Researcher: The target is a HicB family protein from Frankiaceae, with this sequence: MSASPGVAGTARLISMERAARLTAVVTHEGDWYVARALEVEVTSQGASVEESLANLREALELYFEDQPFPVTAADGPIVAPLDIRLSA

The starting nanobody, numbered sequentially along its chain, is: QVQLQESGGGLVQPGGSLRLSCAASGSFSSILKMGWYRQDPGKGRELVALIRSDGSTKYAGSVKGRFTISRDNAKNTVYLEMSSLKPEDTAVYYCNALVRLSPNSVTAFWGQGTQVTVSS

Structure prediction before any mutation:
Amino acid sequence: MSASPGVAGTARLISMERAARLTAVVTHEGDWYVARALEVEVTSQGASVEESLANLREALELYFEDQPFPVTAADGPIVAPLDIRLSA
Amino acid sequence: QVQLQESGGGLVQPGGSLRLSCAASGSFSSILKMGWYRQDPGKGRELVALIRSDGSTKYAGSVKGRFTISRDNAKNTVYLEMSSLKPEDTAVYYCNALVRLSPNSVTAFWGQGTQVTVSS
Repeated sequence: MSASPGVAGTARLISMERAARLTAVVTHEGDWYVARALEVEVTSQGASVEESLANLREALELYFEDQPFPVTAADGPIVAPLDIRLSA
Repeated sequence: QVQLQESGGGLVQPGGSLRLSCAASGSFSSILKMGWYRQDPGKGRELVALIRSDGSTKYAGSVKGRFTISRDNAKNTVYLEMSSLKPEDTAVYYCNALVRLSPNSVTAFWGQGTQVTVSS
């Protein structure tokens, strides 16, 4: 069995669906939860964290329905907390 | 910041027709896409039809040939002409808009939904 996936020039029938991972951040803003993607500037909102994420997923699927989807799994954003000092 | 107002839902017999409307208002630079989703109780929302800024369209296979989406750019309004309606089309229909609010901000908004019921 070949260690090399897919030989160049070989046509295959493949699934047109594939899963992709993007990173979302949710913030509580007034009575709403706002979900925003980090890899693209797309947002949506909902009345709960779960609703805001579901709405964002649909927004991202709509955003990408007619354009190439990035395939860069190794280059996802890094989310890190920072501790800073402030005057009292 | 953007409001979507749906109208045109109601009760109709099988084989009947309805026209849904959705008007977008508020502060935005442009509308990238508008469309219609529908949802049965206990199920996820499914895309019904969408129209892109260049006027091109996309339809779910289950409605192709029976439904037509169109847009009036002057009114920022999208329409869904539904014909040959079947009981399976019964759902809450939600308008959706993907909107550019600023050069680096794209946001999706959904309407509150309008009920379509197809029943004898």

Modeller: All structures and binding effects here are model predictions, so experiments might show something different.

Researcher: Is the L98I+S105P variant a better binder than the starting design?

Modeller: No, it is predicted to be far poorer, so the starting design remains the current lead. In the binder's CDR3, L98 rests against target Y63 and S105 grazes target E41. The variant has no reliable pose. Isoleucine branches closer to the backbone and proline restricts the loop, so either edit could be responsible.

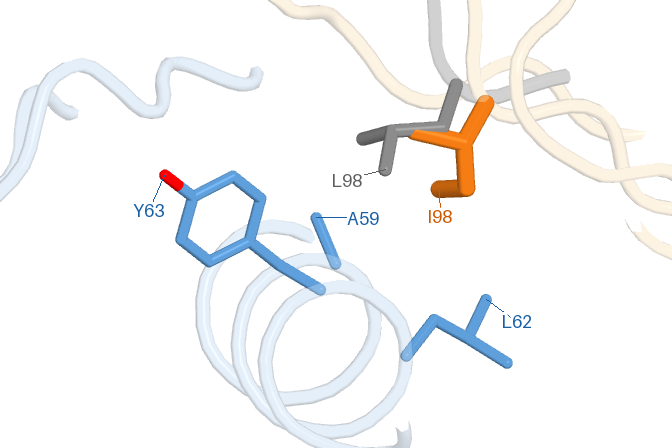
L98I is shown beside target A59, L62 and Y63, with the old side chain gray, the new one orange and target residues blue. Only one of the repeated predictions is pictured each time, with dashes for its possible hydrogen bonds; some don't hold up in repeat predictions, and the text doesn't count them.

Researcher: Where does V106P stand relative to the current lead?

Modeller: Far behind it in predicted binding. The backbone of V106, in CDR3, hydrogen-bonds to the backbone of target E41 and T43, much as neighbouring strands pair. Proline has no amide hydrogen to donate, which probably breaks that pairing and may explain why no convincing complex emerges.

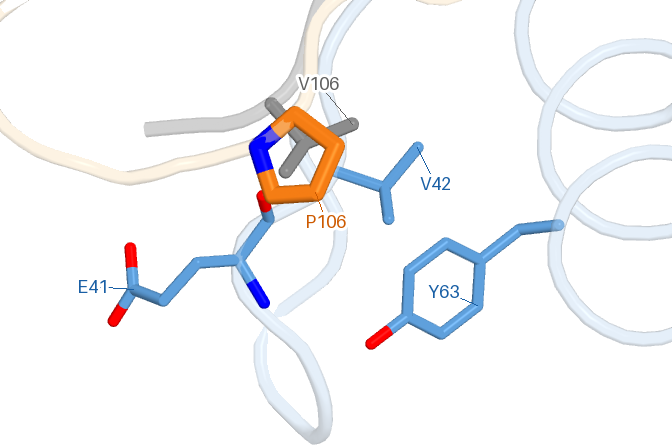
V106P is laid onto the earlier design's pose, near target E41, V42 and Y63.

Researcher: Might L50P+L98W be expected to bind more poorly?

Modeller: Yes, much poorer binding is expected. Binder L50, in CDR2, lies against target E65, and binder L98 against target Y63, but neither replacement can be placed with confidence. Proline could distort the binder's backbone and tryptophan could crowd the interface; their effects are not separated here.

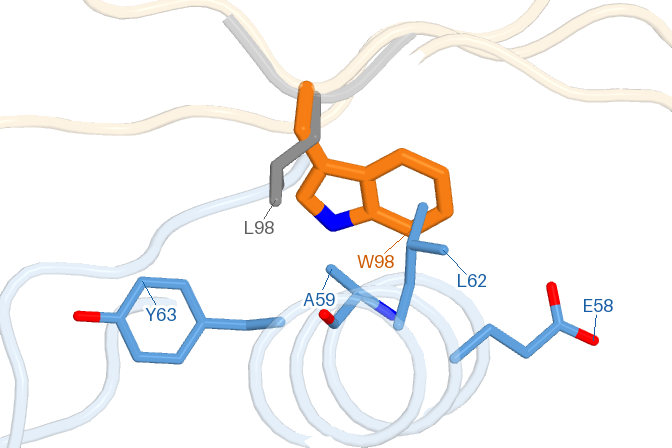
L98W is overlaid on the earlier pose, with target E58, A59, L62 and Y63.

Researcher: Does L98Q alone bind less well than the current lead?

Modeller: Yes, less well in the prediction, and its pose is uncertain. Glutamine puts a polar amide where leucine meets the aromatic Y63 on the target's helix. This suggests that the spot prefers a nonpolar partner.

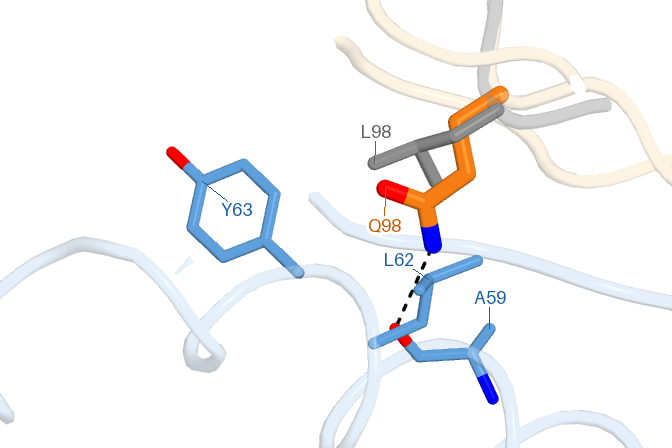
L98Q is shown with target A59, L62 and Y63.

Researcher: Does D54S weaken the interaction?

Modeller: No, the modelled interaction is essentially unaffected. Neither aspartate nor serine at this CDR2 position keeps a steady contact with the target, so losing the charge seems to matter little. The edit is not carried forward.

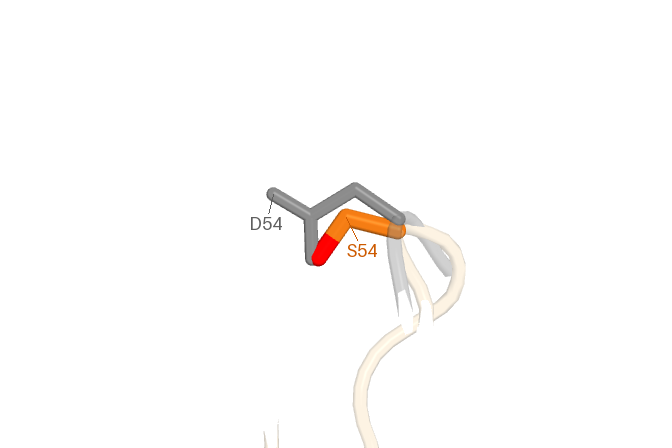
D54S is shown with no target residue close enough to draw.

Researcher: Is L50V+L98E a better binder than the current lead?

Modeller: No, it is predicted to be much poorer, with no dependable pose. Valine shortens the side chain that meets target E65, while glutamate brings a charge to the contact with target Y63. Burying an acid near an already acidic surface is plausibly costly, though the valine may contribute too.

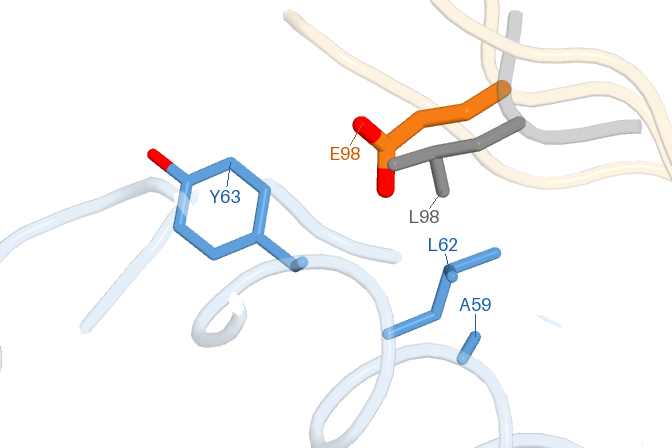
L98E is shown beside target A59, L62 and Y63.

Researcher: Where does L98N+F109I stand?

Modeller: Far behind the current lead in computed binding. Asparagine replaces the leucine against target Y63 with something shorter and polar, and isoleucine removes a CDR3 ring that only brushes target Q45. The variant's placement is unresolved, and the loss cannot be assigned to either edit alone.

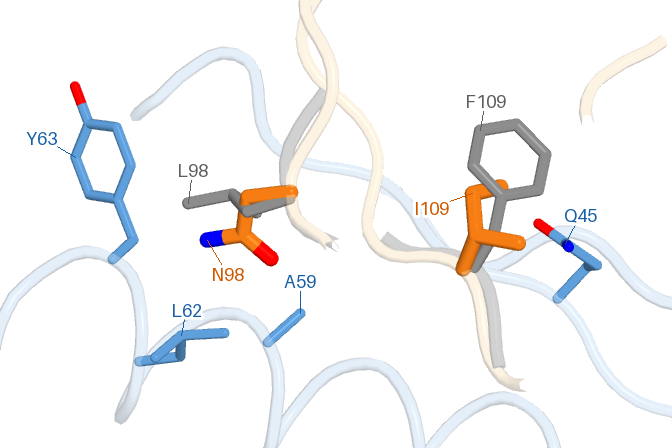
L98N+F109I is laid onto the earlier pose, with target Q45, A59, L62 and Y63.

Researcher: Might L98Y be expected to bind more poorly?

Modeller: Yes, far poorer binding is expected. Tyrosine could in principle stack with target Y63, but no trustworthy pose appears. Taken with L98Q, this suggests that leucine suits the site by being both nonpolar and moderate in size.

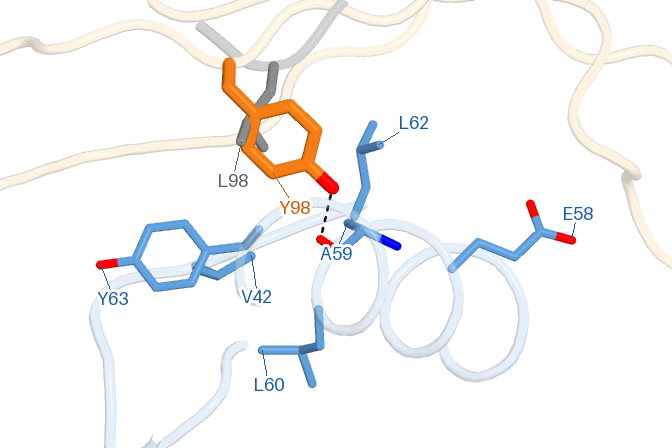
L98Y is shown among target V42, E58, A59, L60, L62 and Y63.

Researcher: Does K33R bind less well?

Modeller: Yes, it is predicted to bind far less well. K33, in CDR1, hydrogen-bonds to the backbone of target L62 and Y63, leans on L62, and forms salt bridges with target E65 and D66. Arginine keeps the charge, yet gives no settled pose. Its broad, flat tip may not fit where lysine's compact amine does.

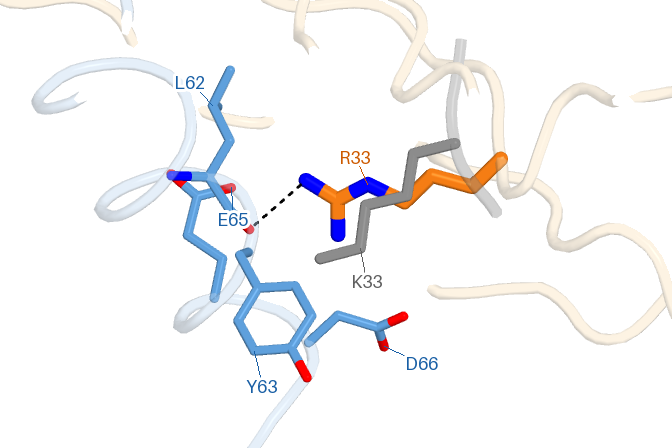
K33R is shown with target L62, Y63, E65 and D66.

Researcher: Does K33E+L98D weaken the interaction?

Modeller: Yes, it weakens the predicted interaction and leaves the pose in doubt. Glutamate reverses the charge facing target E65 and D66, and aspartate puts an acid where leucine meets target Y63. Both repulsion and lost hydrophobic contact are plausible causes.

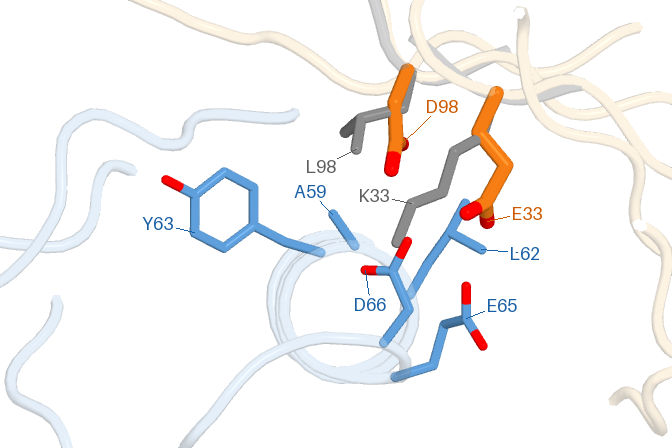
K33E+L98D is overlaid on the earlier pose, with target A59, L62, Y63, E65 and D66.

Researcher: Is S105I a better binder than the current lead?

Modeller: No, it is predicted to be far poorer, and it cannot be placed reliably on the target. The CDR3 serine makes only slight contact with target E41, so the contacts don't explain a loss this large.

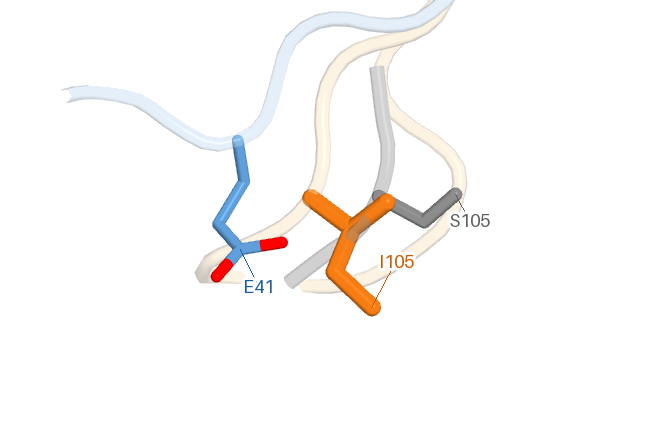
S105I is shown beside target E41.

Researcher: Where does L50Q+L98M stand?

Modeller: Far behind in predicted binding, without a well-defined complex. Glutamine makes the contact with target E65 more polar. Methionine keeps a hydrophobic partner for target Y63, but is unbranched and more flexible than leucine. Either change could spoil the fit.

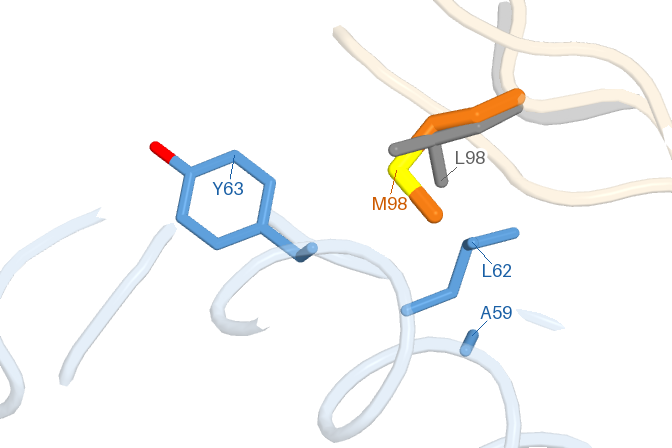
L98M is laid onto the earlier pose, beside target A59, L62 and Y63.

Researcher: Might R52Y be expected to bind more poorly?

Modeller: Yes, much poorer binding is expected. R52, in CDR2, forms salt bridges with target E65 and D66 and also lies against D66. A neutral tyrosine cannot replace those charge pairs, which is the likely reason no reliable pose remains.

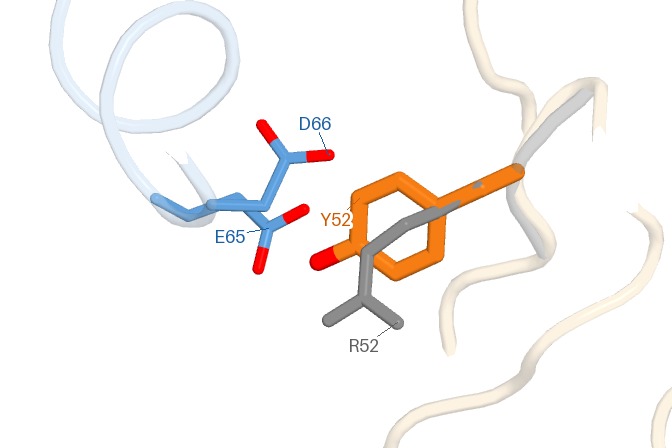
R52Y is overlaid on the earlier pose, with target E65 and D66.

Researcher: Does R52F+K58Y bind less well?

Modeller: Yes, far less well by prediction, and its placement is uncertain. Along with the arginine, this removes binder K58, a CDR2 lysine paired with target E65. The result fits a preference for positive charge over aromatic rings here, although the lysine's own share is not isolated.

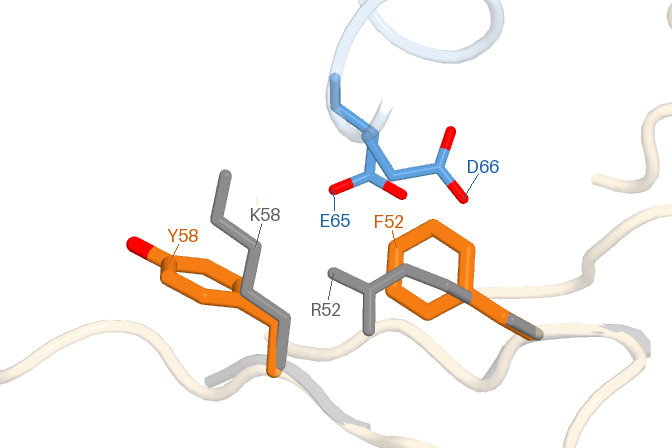
R52F+K58Y is laid onto the earlier pose, near target E65 and D66.

Researcher: Does N104R weaken the interaction?

Modeller: No, the computed interaction is about the same, and the edit is not kept. Like asparagine, arginine at this CDR3 position only skims target E41. An opposite charge nearby apparently adds little when no salt bridge forms.

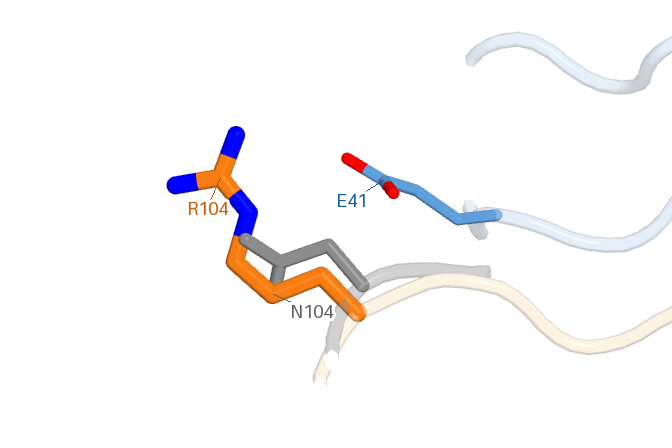
N104R is shown beside target E41.

Researcher: Is N96M a better binder than the current lead?

Modeller: Yes, it is predicted to be better, and it becomes the current lead. In CDR3, asparagine hardly reaches target L62, whereas methionine packs against it. A longer, nonpolar side chain probably covers this helix leucine more effectively. Binder L50 also gains contact with L62, and the backbone of binder A108 gains a hydrogen bond to target Q45. In exchange, binder R52 loses its packing against target D66, though not the salt bridge, and binder T107 loses its hydrogen bond to target T43.

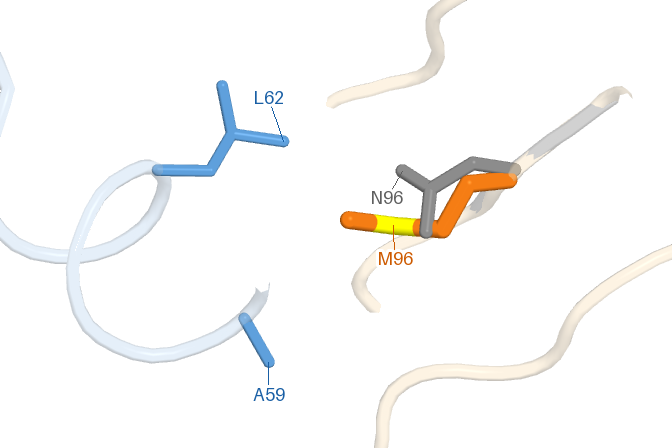
N96M is shown with target A59 and L62, with the old binder laid onto the new pose.

Researcher: Where does adding N104D+V106W leave the binder relative to that lead?

Modeller: Ahead in predicted binding, so both edits join N96M in the current lead. D104 still only grazes target E41. W106, like the valine it replaces, pairs with the backbone of target E41 and T43 and rests against target Y63. Unlike proline, tryptophan keeps the amide hydrogen, and its large ring may cover Y63 better, but neither edit is tested alone. Elsewhere, binder L32, K33 and R45 gain packing against target Y63, E65 and E58, respectively.

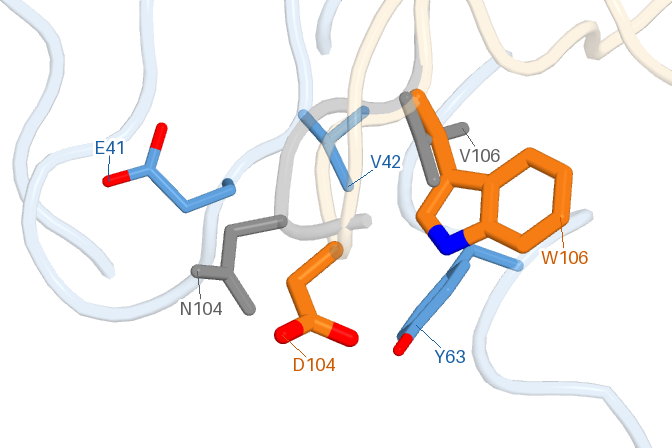
N104D+V106W is shown with target E41, V42 and Y63.

Researcher: Might adding L32G+M34A be expected to make binding poorer?

Modeller: No, it is expected to bind better, and both CDR1 edits are kept. Glycine gives up the leucine's contact with target Y63, while alanine lightly touches target L62 where methionine has no steady contact. The main gains lie elsewhere, as binder L47, L50 and K58 all come to rest against target L13. Smaller side chains may let the binder settle differently, but that is an inference, and neither edit can take the credit alone.

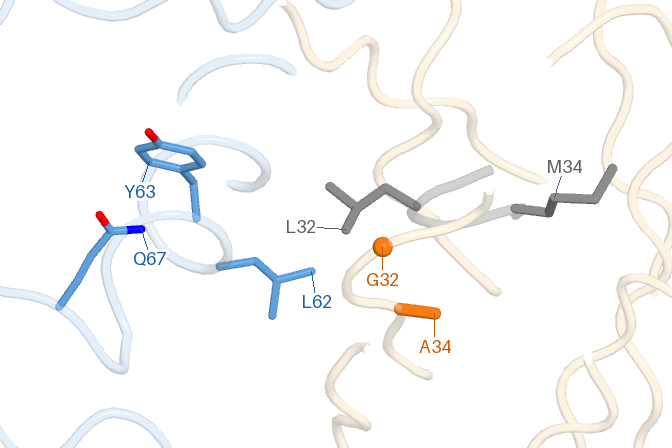
L32G+M34A is shown with target L62, Y63 and Q67.

Researcher: Which design is best overall?

Modeller: The one carrying L32G+M34A+N96M+N104D+V106W. It is predicted to bind far better than the start, with a confidently modelled interface. Its sequence is: QVQLQESGGGLVQPGGSLRLSCAASGSFSSIGKAGWYRQDPGKGRELVALIRSDGSTKYAGSVKGRFTISRDNAKNTVYLEMSSLKPEDTAVYYCMALVRLSPDSWTAFWGQGTQVTVSS

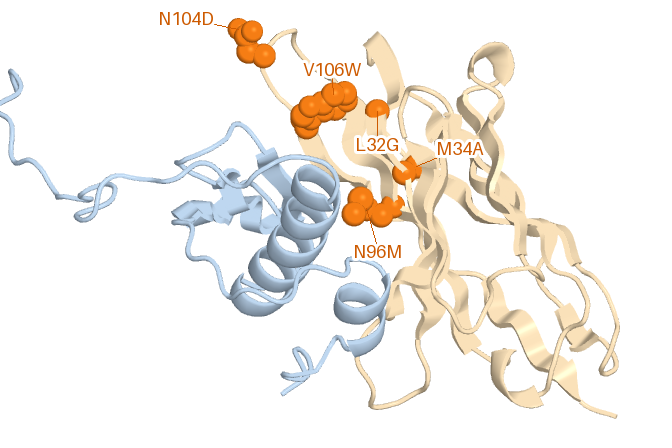
The whole final complex is shown with the target pale blue, the binder pale orange and side chains that differ from the start as orange spheres.

Researcher: What does this target want from a binder?

Modeller: The predictions favor three features. The first is positive charge facing target E65 and D66: binder K33 and R52 pair with both, and K58 with E65. Position 33 favors lysine even over arginine.

The second is well-fitted nonpolar contact with the target helix at A59, L62 and Y63, supplied by binder M96, L98 and W106. Around it, the binder's framework R45 and W110 meet target N55 and E58, while binder L47, L50 and K58 cover target L13.

The third is a CDR3 backbone able to pair with the target, through binder positions 106 and 108, along target E41, T43, S44 and Q45.

The predictions argue against proline at binder position 106, isoleucine at 105, polar or bulky replacements for L98, and trading the charge of R52 for an aromatic ring.